# Designing an antibody Fv against an SCP2 domain-containing protein

The target was an SCP2 domain-containing protein from a Candidatus Lokiarchaeota archaeon.

Target sequence: MMIDSNRISVILQSLESTDEQFKASINKIMKIGLEIANNSEDFIDEMACYDDFICHVYVKDLDFNLWIHHEHKRLSFNTNYYEEHSNDIRIVHFILKKDILKKIIHRKMSASEAYMKGFIDIEGNIADAMMIKNMLQYFFKLLARVVLN

Starting Fv, numbered sequentially along each chain: VH: DVQLQESGPSLVKPSQTLSLTCSVTGDSITNDDWSWIRKFPGNRLEYMGFVDSVGDAYYNPSLKSRISITRDTSKNQYYLDLNSVTTEDTATYYCANDEGDYWGQGTLVTVSA VL: DIVLTQSPATLSVTPGNSVSLSCRASQSVKIFLHWYQQKSHESPRLLIKYANIRASGIPSRFSGSGSGTDFTLSINSVETEDFGMYFCQQTTTFPFTFGGGTKLEIK

This is the structural model for those sequences.
Amino acid sequence: MMIDSNRISVILQSLESTDEQFKASINKIMKIGLEIANNSEDFIDEMACYDDFICHVYVKDLDFNLWIHHEHKRLSFNTNYYEEHSNDIRIVHFILKKDILKKIIHRKMSASEAYMKGFIDIEGNIADAMMIKNMLQYFFKLLARVVLN
Amino acid sequence: DVQLQESGPSLVKPSQTLSLTCSVTGDSITNDDWSWIRKFPGNRLEYMGFVDSVGDAYYNPSLKSRISITRDTSKNQYYLDLNSVTTEDTATYYCANDEGDYWGQGTLVTVSA
Amino acid sequence: DIVLTQSPATLSVTPGNSVSLSCRASQSVKIFLHWYQQKSHESPRLLIKYANIRASGIPSRFSGSGSGTDFTLSINSVETEDFGMYFCQQTTTFPFTFGGGTKLEIK
């Protein structure tokens, strides 16, 4: 398969391909995005306003898991099938379908819009969920500014 | 600890196919994208192509239909085939992961009659 | 293809002094510009990723700056182990491309 000339366009195009390519693209977006975010002064300053947490994104029609960890102003992630957690950790689960996550990544639907329309199920403390949602919106805003410009 | 090692012939005749193997230890090749890069005499580096984490390959257009990059997940190896070589394909060939954190030691391949 | 032009081709420096190496892209590569060091008989070593992020284990005397088309690798207080070749690489547009390199040598 001949590749388009733009690397970011290739990653975004792979979201539209097979389910395996979708998962690989999410992994690549996260690797690049967290590297940039964890080294951005503005993002680090914003993260100082948040307690440590775990954000679990579950793509239910793919049985695909994305675990995003905030610890001491740094983000990390993994795509393990599950994680064992103590009762002390702030954790929120966001459950949605592949097509909804694609629309959010392509900015055809906001995360808030998806929630209000019932496309995202949330498990966990609602105040924590709103905090995590705001952080993720800031993260995606940073990525759009850096990647698109 | 991730390690990459190139292997294959050091001498290939013109018009033949150059075939190299990269053996990866310390991680599964399904966890990254994996590249072939070559360095010509005179210190010019060329990015040849890569195979992604699901097995799809992407090639530098300068190599067009001469190049094939494949993998074997059961052996944790990926491969370079370069067809119809000429003396201008003489170079040191490297395998590397996508982010460039891990490189093989490189293998010099000479194309000579 | 995006052409990366590195200058100077050779840079002679006395250990302890500081240097700057230039990489200029033929079109914007945004922040997707990386720097490698390659010493004789060794594989390339990633120094700087995404224009200004030091790779793991890289000493703080190495720093990167720039965005778009003009990028600089700075080495403060060059040490004897720093001599060798330095390459920039862009990864914004496939095929990914490397610069022609700068040789850093002892004066």

All structures and shifts in binding described here came from prediction, not experiment.

## Round 1: VL T93S

The calculation was indifferent to VL T93S. In CDR-L3, threonine had rested against target S5, whereas serine only grazed S5, N6 and R7. The lost methyl group apparently contributed little, and the starting Fv remained the template.

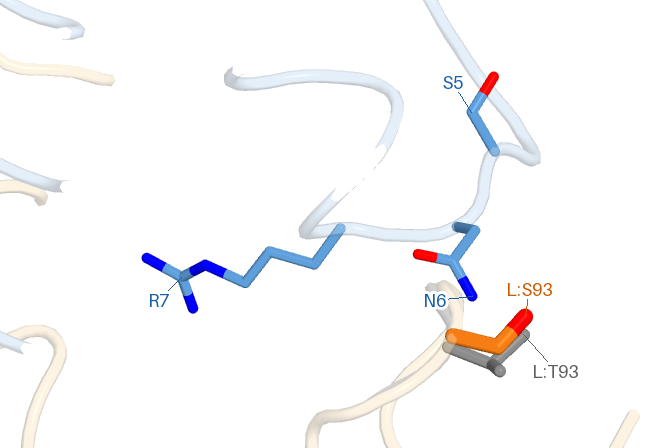
VL T93S beside target S5, N6 and R7, with the old side chain gray, the new one orange and target residues blue. In every panel, a dashed line is a polar contact in that particular model; the text counts only contacts that most of the models share.

## Round 2: VH V54I

VH V54I was disfavored by the calculation. This CDR-H2 valine lay against target E20 and Q21, and with isoleucine the complex could not be modelled reliably. There may be little room for an extra carbon against that helix. Valine stayed.

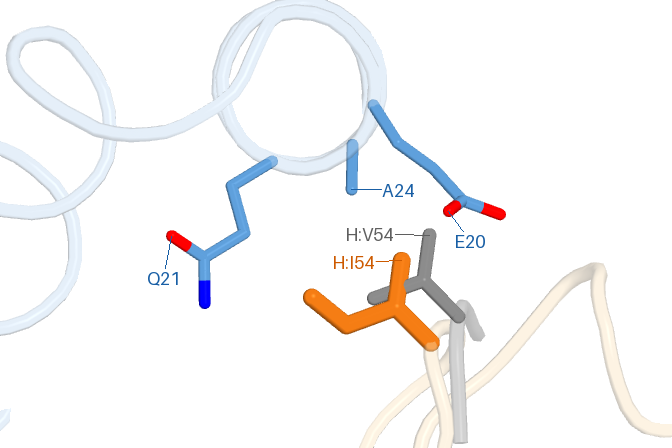
VH V54I with target E20, Q21 and A24.

## Round 3: VH E99D and VL F32Y

Together, VH E99D and VL F32Y left predicted binding about level. In CDR-H3, E99 had only brushed target I32, while aspartate formed a salt bridge with target K31. In CDR-L1, tyrosine kept the phenylalanine's contact with target I8 and hydrogen-bonded to the backbone of V146 and V147.

Elsewhere, VL K30 gained a hydrogen bond to the target's N149 backbone, and VH D52 lost its bond to target Q21. The added polar contacts brought no net benefit, and neither change was kept.

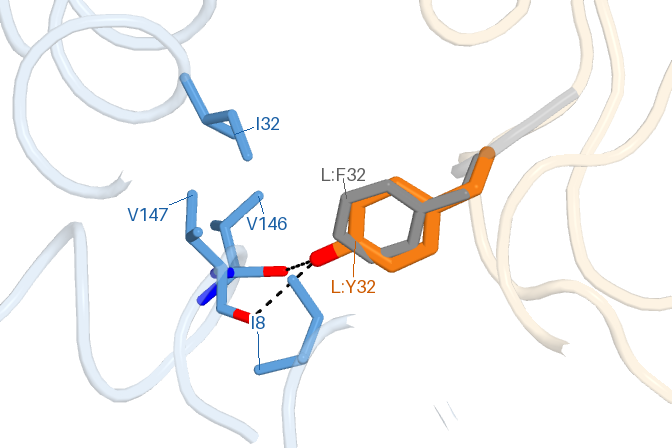
VL F32Y with target I8, I32, V146 and V147.

## Round 4: VL F32S

The calculation disfavored VL F32S. Phenylalanine had covered target I8, and the serine variant had no dependable placement. Since tyrosine had been tolerated in the earlier pair, this hydrophobic patch probably needs the bulk of a ring. The template kept F32.

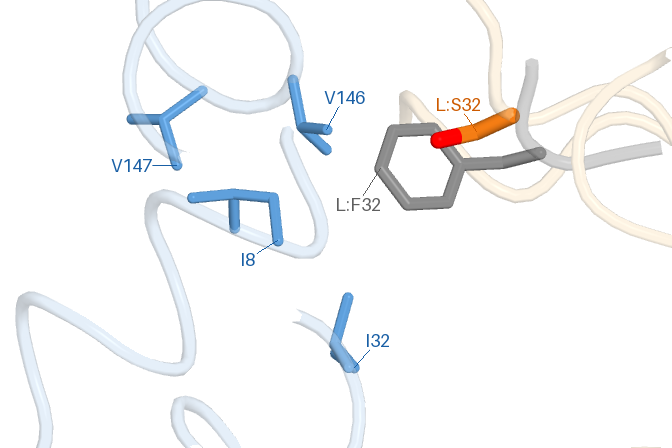
VL F32S with target I8, I32, V146 and V147.

## Round 5: VH D98E and VL T92S

Combining VH D98E with VL T92S was favored by the calculation, and the pair entered the template. Glutamate in CDR-H3 preserved the aspartate's salt bridges to target R7 and K28. Serine in CDR-L3 preserved the main-chain hydrogen bond to R7. These unchanged contacts did not explain the gain, and neither change could be credited alone.

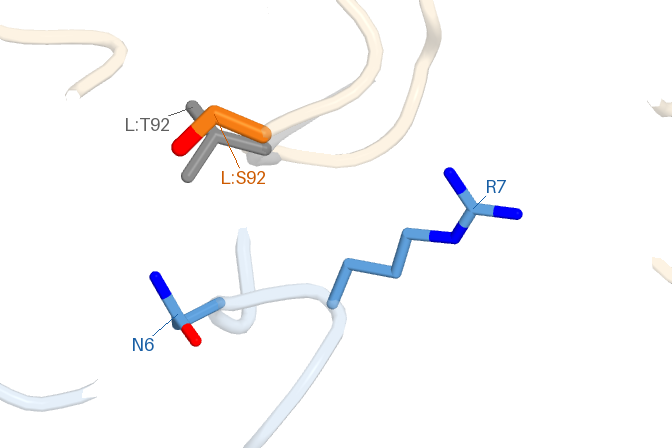
VL T92S with target N6 and R7.

## Round 6: VL I53T

VL I53T was strongly disfavored in the calculation and was dropped. The CDR-L2 isoleucine had leaned on target E35 and N39, but threonine gave no trustworthy model of the complex. Although those target residues are polar, they offer carbon surface too, which a shorter, hydroxyl-bearing side chain would presumably cover less well.

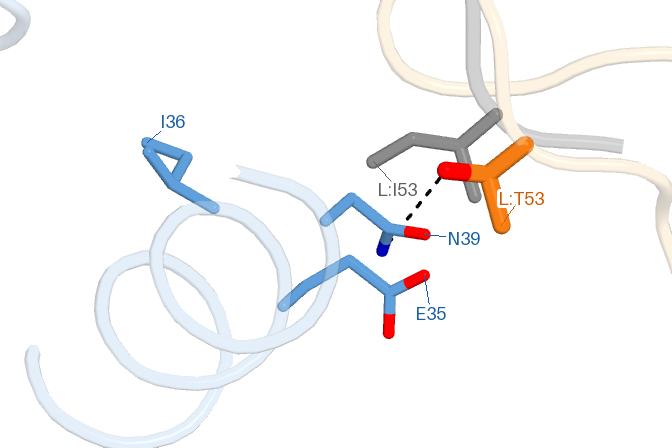
VL I53T with target E35, I36 and N39.

## Round 7: VH E98R and VL I53L

The calculation came down heavily against VH E98R with VL I53L, and neither was retained. The binding geometry became uncertain, so no new contacts could be assigned. Arginine put a positive charge where glutamate had paired with target R7 and K28, making repulsion a plausible cause. Leucine, however, also reshaped the side chain facing target E35 and N39, and their effects could not be separated.

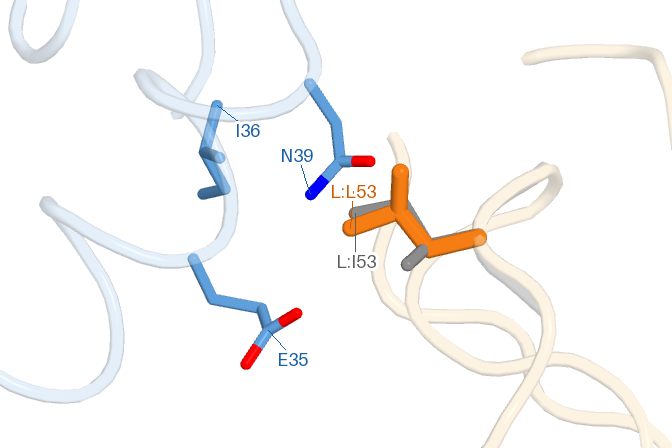
VL I53L, laid onto the earlier design's pose, with target E35, I36 and N39.

## Round 8: VL T93D

Favored by the calculation, VL T93D joined the template. Threonine had simply touched target S5. Aspartate maintained that contact and added hydrogen bonds to S5 and N6. Given that serine had made no difference here, a carboxylate seems better suited than a hydroxyl to engage this polar loop.

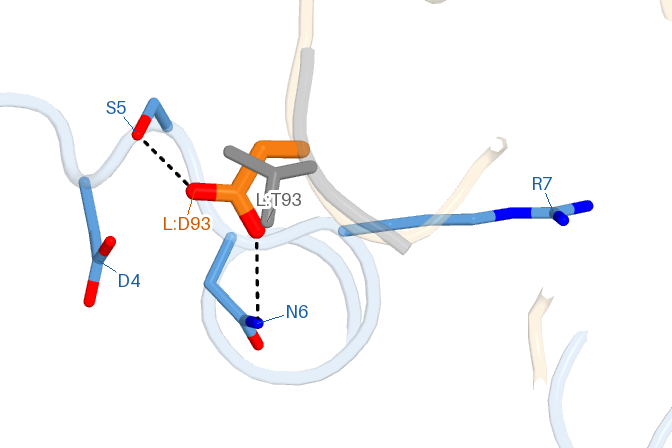
VL T93D with target D4, S5, N6 and R7.

## Round 9: VH D52S and VH E98Y

VH D52S plus VH E98Y was sharply disfavored by the calculation, leaving the template as it was. D52 in CDR-H2 had hydrogen-bonded to target Q21, and E98 had bridged target R7 and K28. With both carboxylates gone, no reliable arrangement emerged. Removing acids near a basic patch could well be costly, but either change might have been responsible.

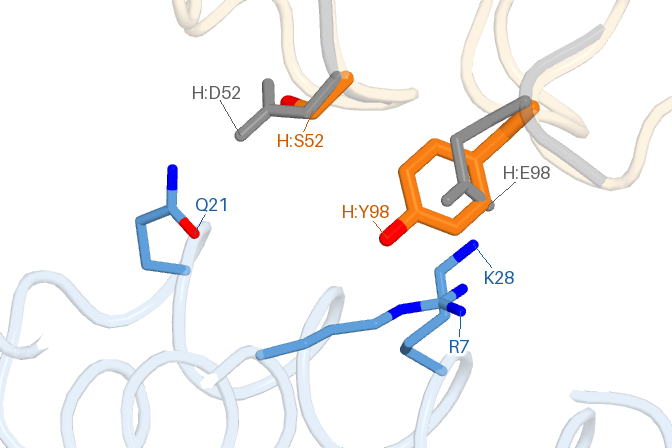
VH D52S and VH E98Y, laid onto the earlier design's pose, with target R7, Q21 and K28.

## Round 10: VL S92W

The calculation went against VL S92W, so serine stayed. Tryptophan retained the main-chain bond to target R7 and reached N6, I8 and V147, while VL F32 picked up target I32. Its neighbors lost ground, however. VL D93 gave up its packing against target S5 and its bond to N6, and VL F94 lost its main-chain bond to S5. The indole seems to have gained surface by disturbing the fit of CDR-L3.

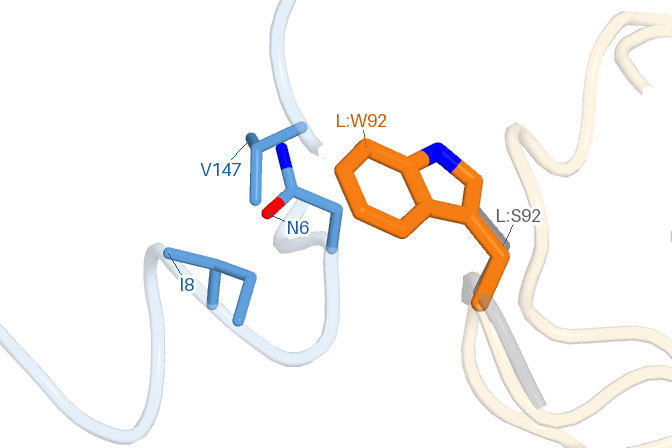
VL S92W with target N6, I8 and V147.

## Round 11: VH D52L

On its own, VH D52L was strongly disfavored by the calculation and was discarded. Leucine could not replace the aspartate's hydrogen bond to target Q21, and its complex could not be placed with confidence. That bond had vanished in round 3 without a net penalty, so the trouble may instead have been hydrophobic bulk in a polar site or an altered CDR-H2 conformation.

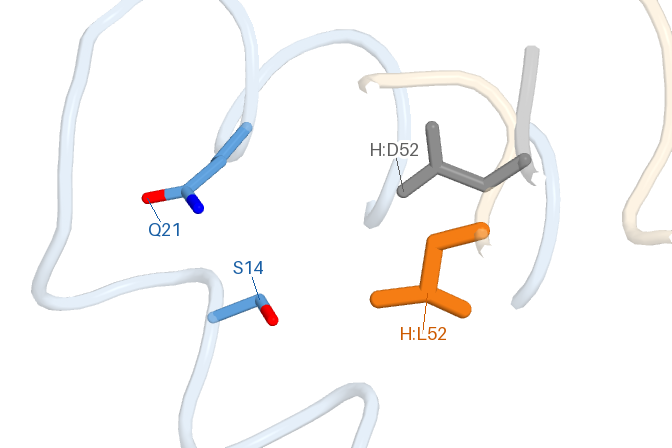
VH D52L with target S14 and Q21.

## Round 12: VL N52W

The calculation favored VL N52W, which became part of the template. The CDR-L2 asparagine had made no consistent contact with the target, whereas tryptophan hydrogen-bonded to the backbone of target N39. The long indole, with its NH donor, probably spanned a gap that asparagine could not.

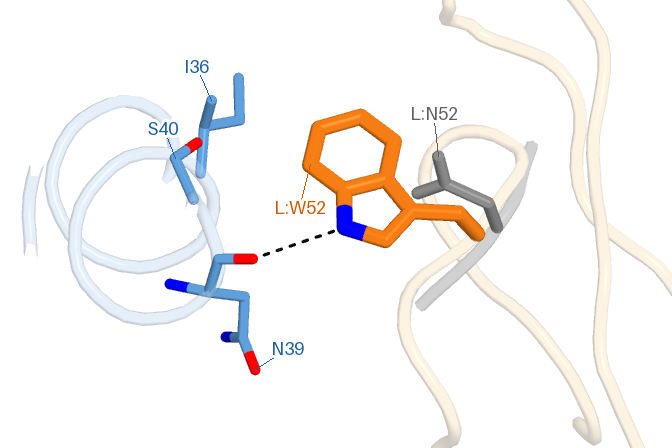
VL N52W with target I36, N39 and S40.

## Round 13: VL W52H

Relative to tryptophan, VL W52H was disfavored by the calculation. The backbone hydrogen bond disappeared, and histidine only skimmed target N39. Histidine can also donate a hydrogen bond, so reach and geometry were the likelier limitations. The template held on to W52.

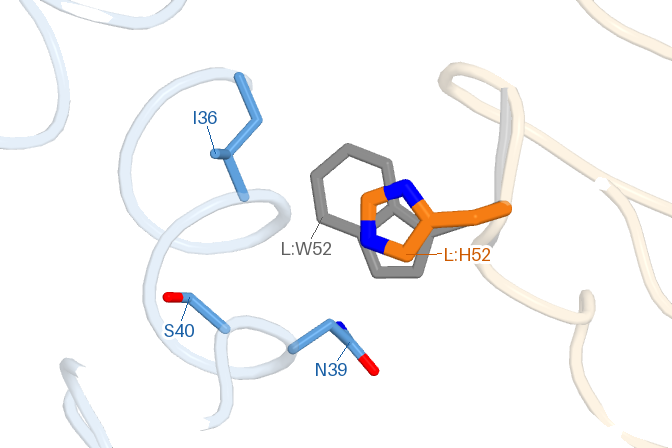
VL W52H with target I36, N39 and S40.

## Round 14: VH Y58V

VH Y58V was neither favored nor disfavored by the calculation, and it was not adopted. The CDR-H2 tyrosine had lain against target M2, while valine found no lasting partner. Meanwhile, VL T91 regained the hydrogen bond to target R7 seen in the starting Fv. Either the M2 contact mattered little or that bond offset its loss.

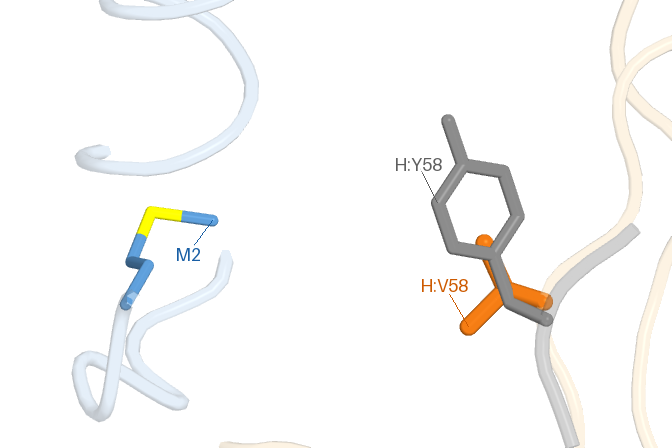
VH Y58V with target M2.

## Round 15: VL T91E

With VL T91E, the calculation showed no clear preference, and threonine remained. In the template, this CDR-L3 residue made only marginal contact with target R7, whereas glutamate formed a salt bridge with it. R7 was already paired with VH E98, so another acid may have gained too little to repay its desolvation.

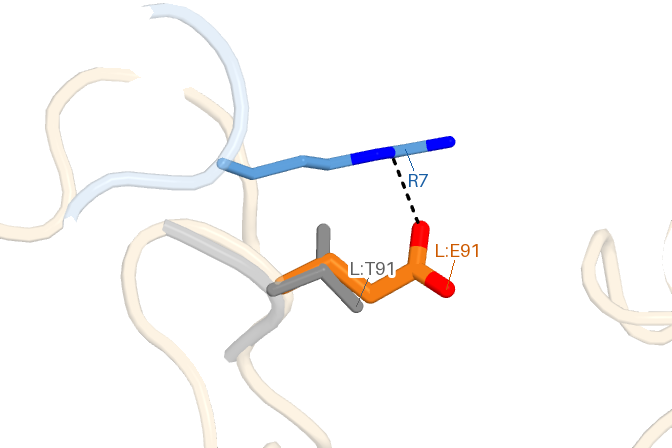
VL T91E with target R7.

## The final design

The best design was the template from round 12, carrying VH D98E and VL N52W, T92S and T93D. The calculation favored it by a wide margin over the starting Fv, and its interface was modelled with confidence.

Final Fv: VH: DVQLQESGPSLVKPSQTLSLTCSVTGDSITNDDWSWIRKFPGNRLEYMGFVDSVGDAYYNPSLKSRISITRDTSKNQYYLDLNSVTTEDTATYYCANEEGDYWGQGTLVTVSA VL: DIVLTQSPATLSVTPGNSVSLSCRASQSVKIFLHWYQQKSHESPRLLIKYAWIRASGIPSRFSGSGSGTDFTLSINSVETEDFGMYFCQQTSDFPFTFGGGTKLEIK

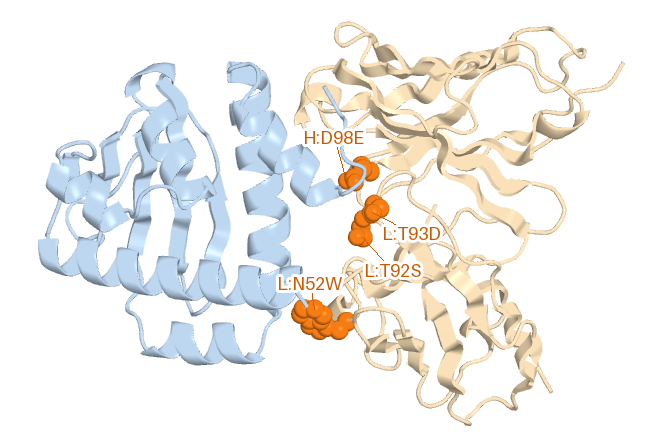
The whole final complex, with the target pale blue, the binder pale orange and side chains differing from the start as orange spheres.

## What this target wants from a binder

The predictions favor acids facing target R7 and K28. In the final model, VH E98 bridged both, with VH D33 and E99 also pairing with K28. Along target S5 to R7, they favor a small residue at VL 92 and aspartate at VL 93, preserving the main-chain bonds from VL 92 and 94.

The target's hydrophobic surface appears to suit an aromatic at VL 32 against I8 and V147, alongside VL I31 against I36 and V146 and VL Y50 against I32. Around target E35 and N39, the models favor isoleucine at VL 53 and tryptophan at VL 52, with VL K49 pairing with E35. Near target E20 and Q21, they favor keeping VH V54 and D52.

The predictions argue against shrinking VL 32, 52 or 53, enlarging VH 54, or placing tryptophan at VL 92 or leucine at VH 52. Removing the acid at VH 98 also looks risky, although it was only tried alongside other changes. Extra contacts did not guarantee better predicted binding, particularly when they displaced existing ones.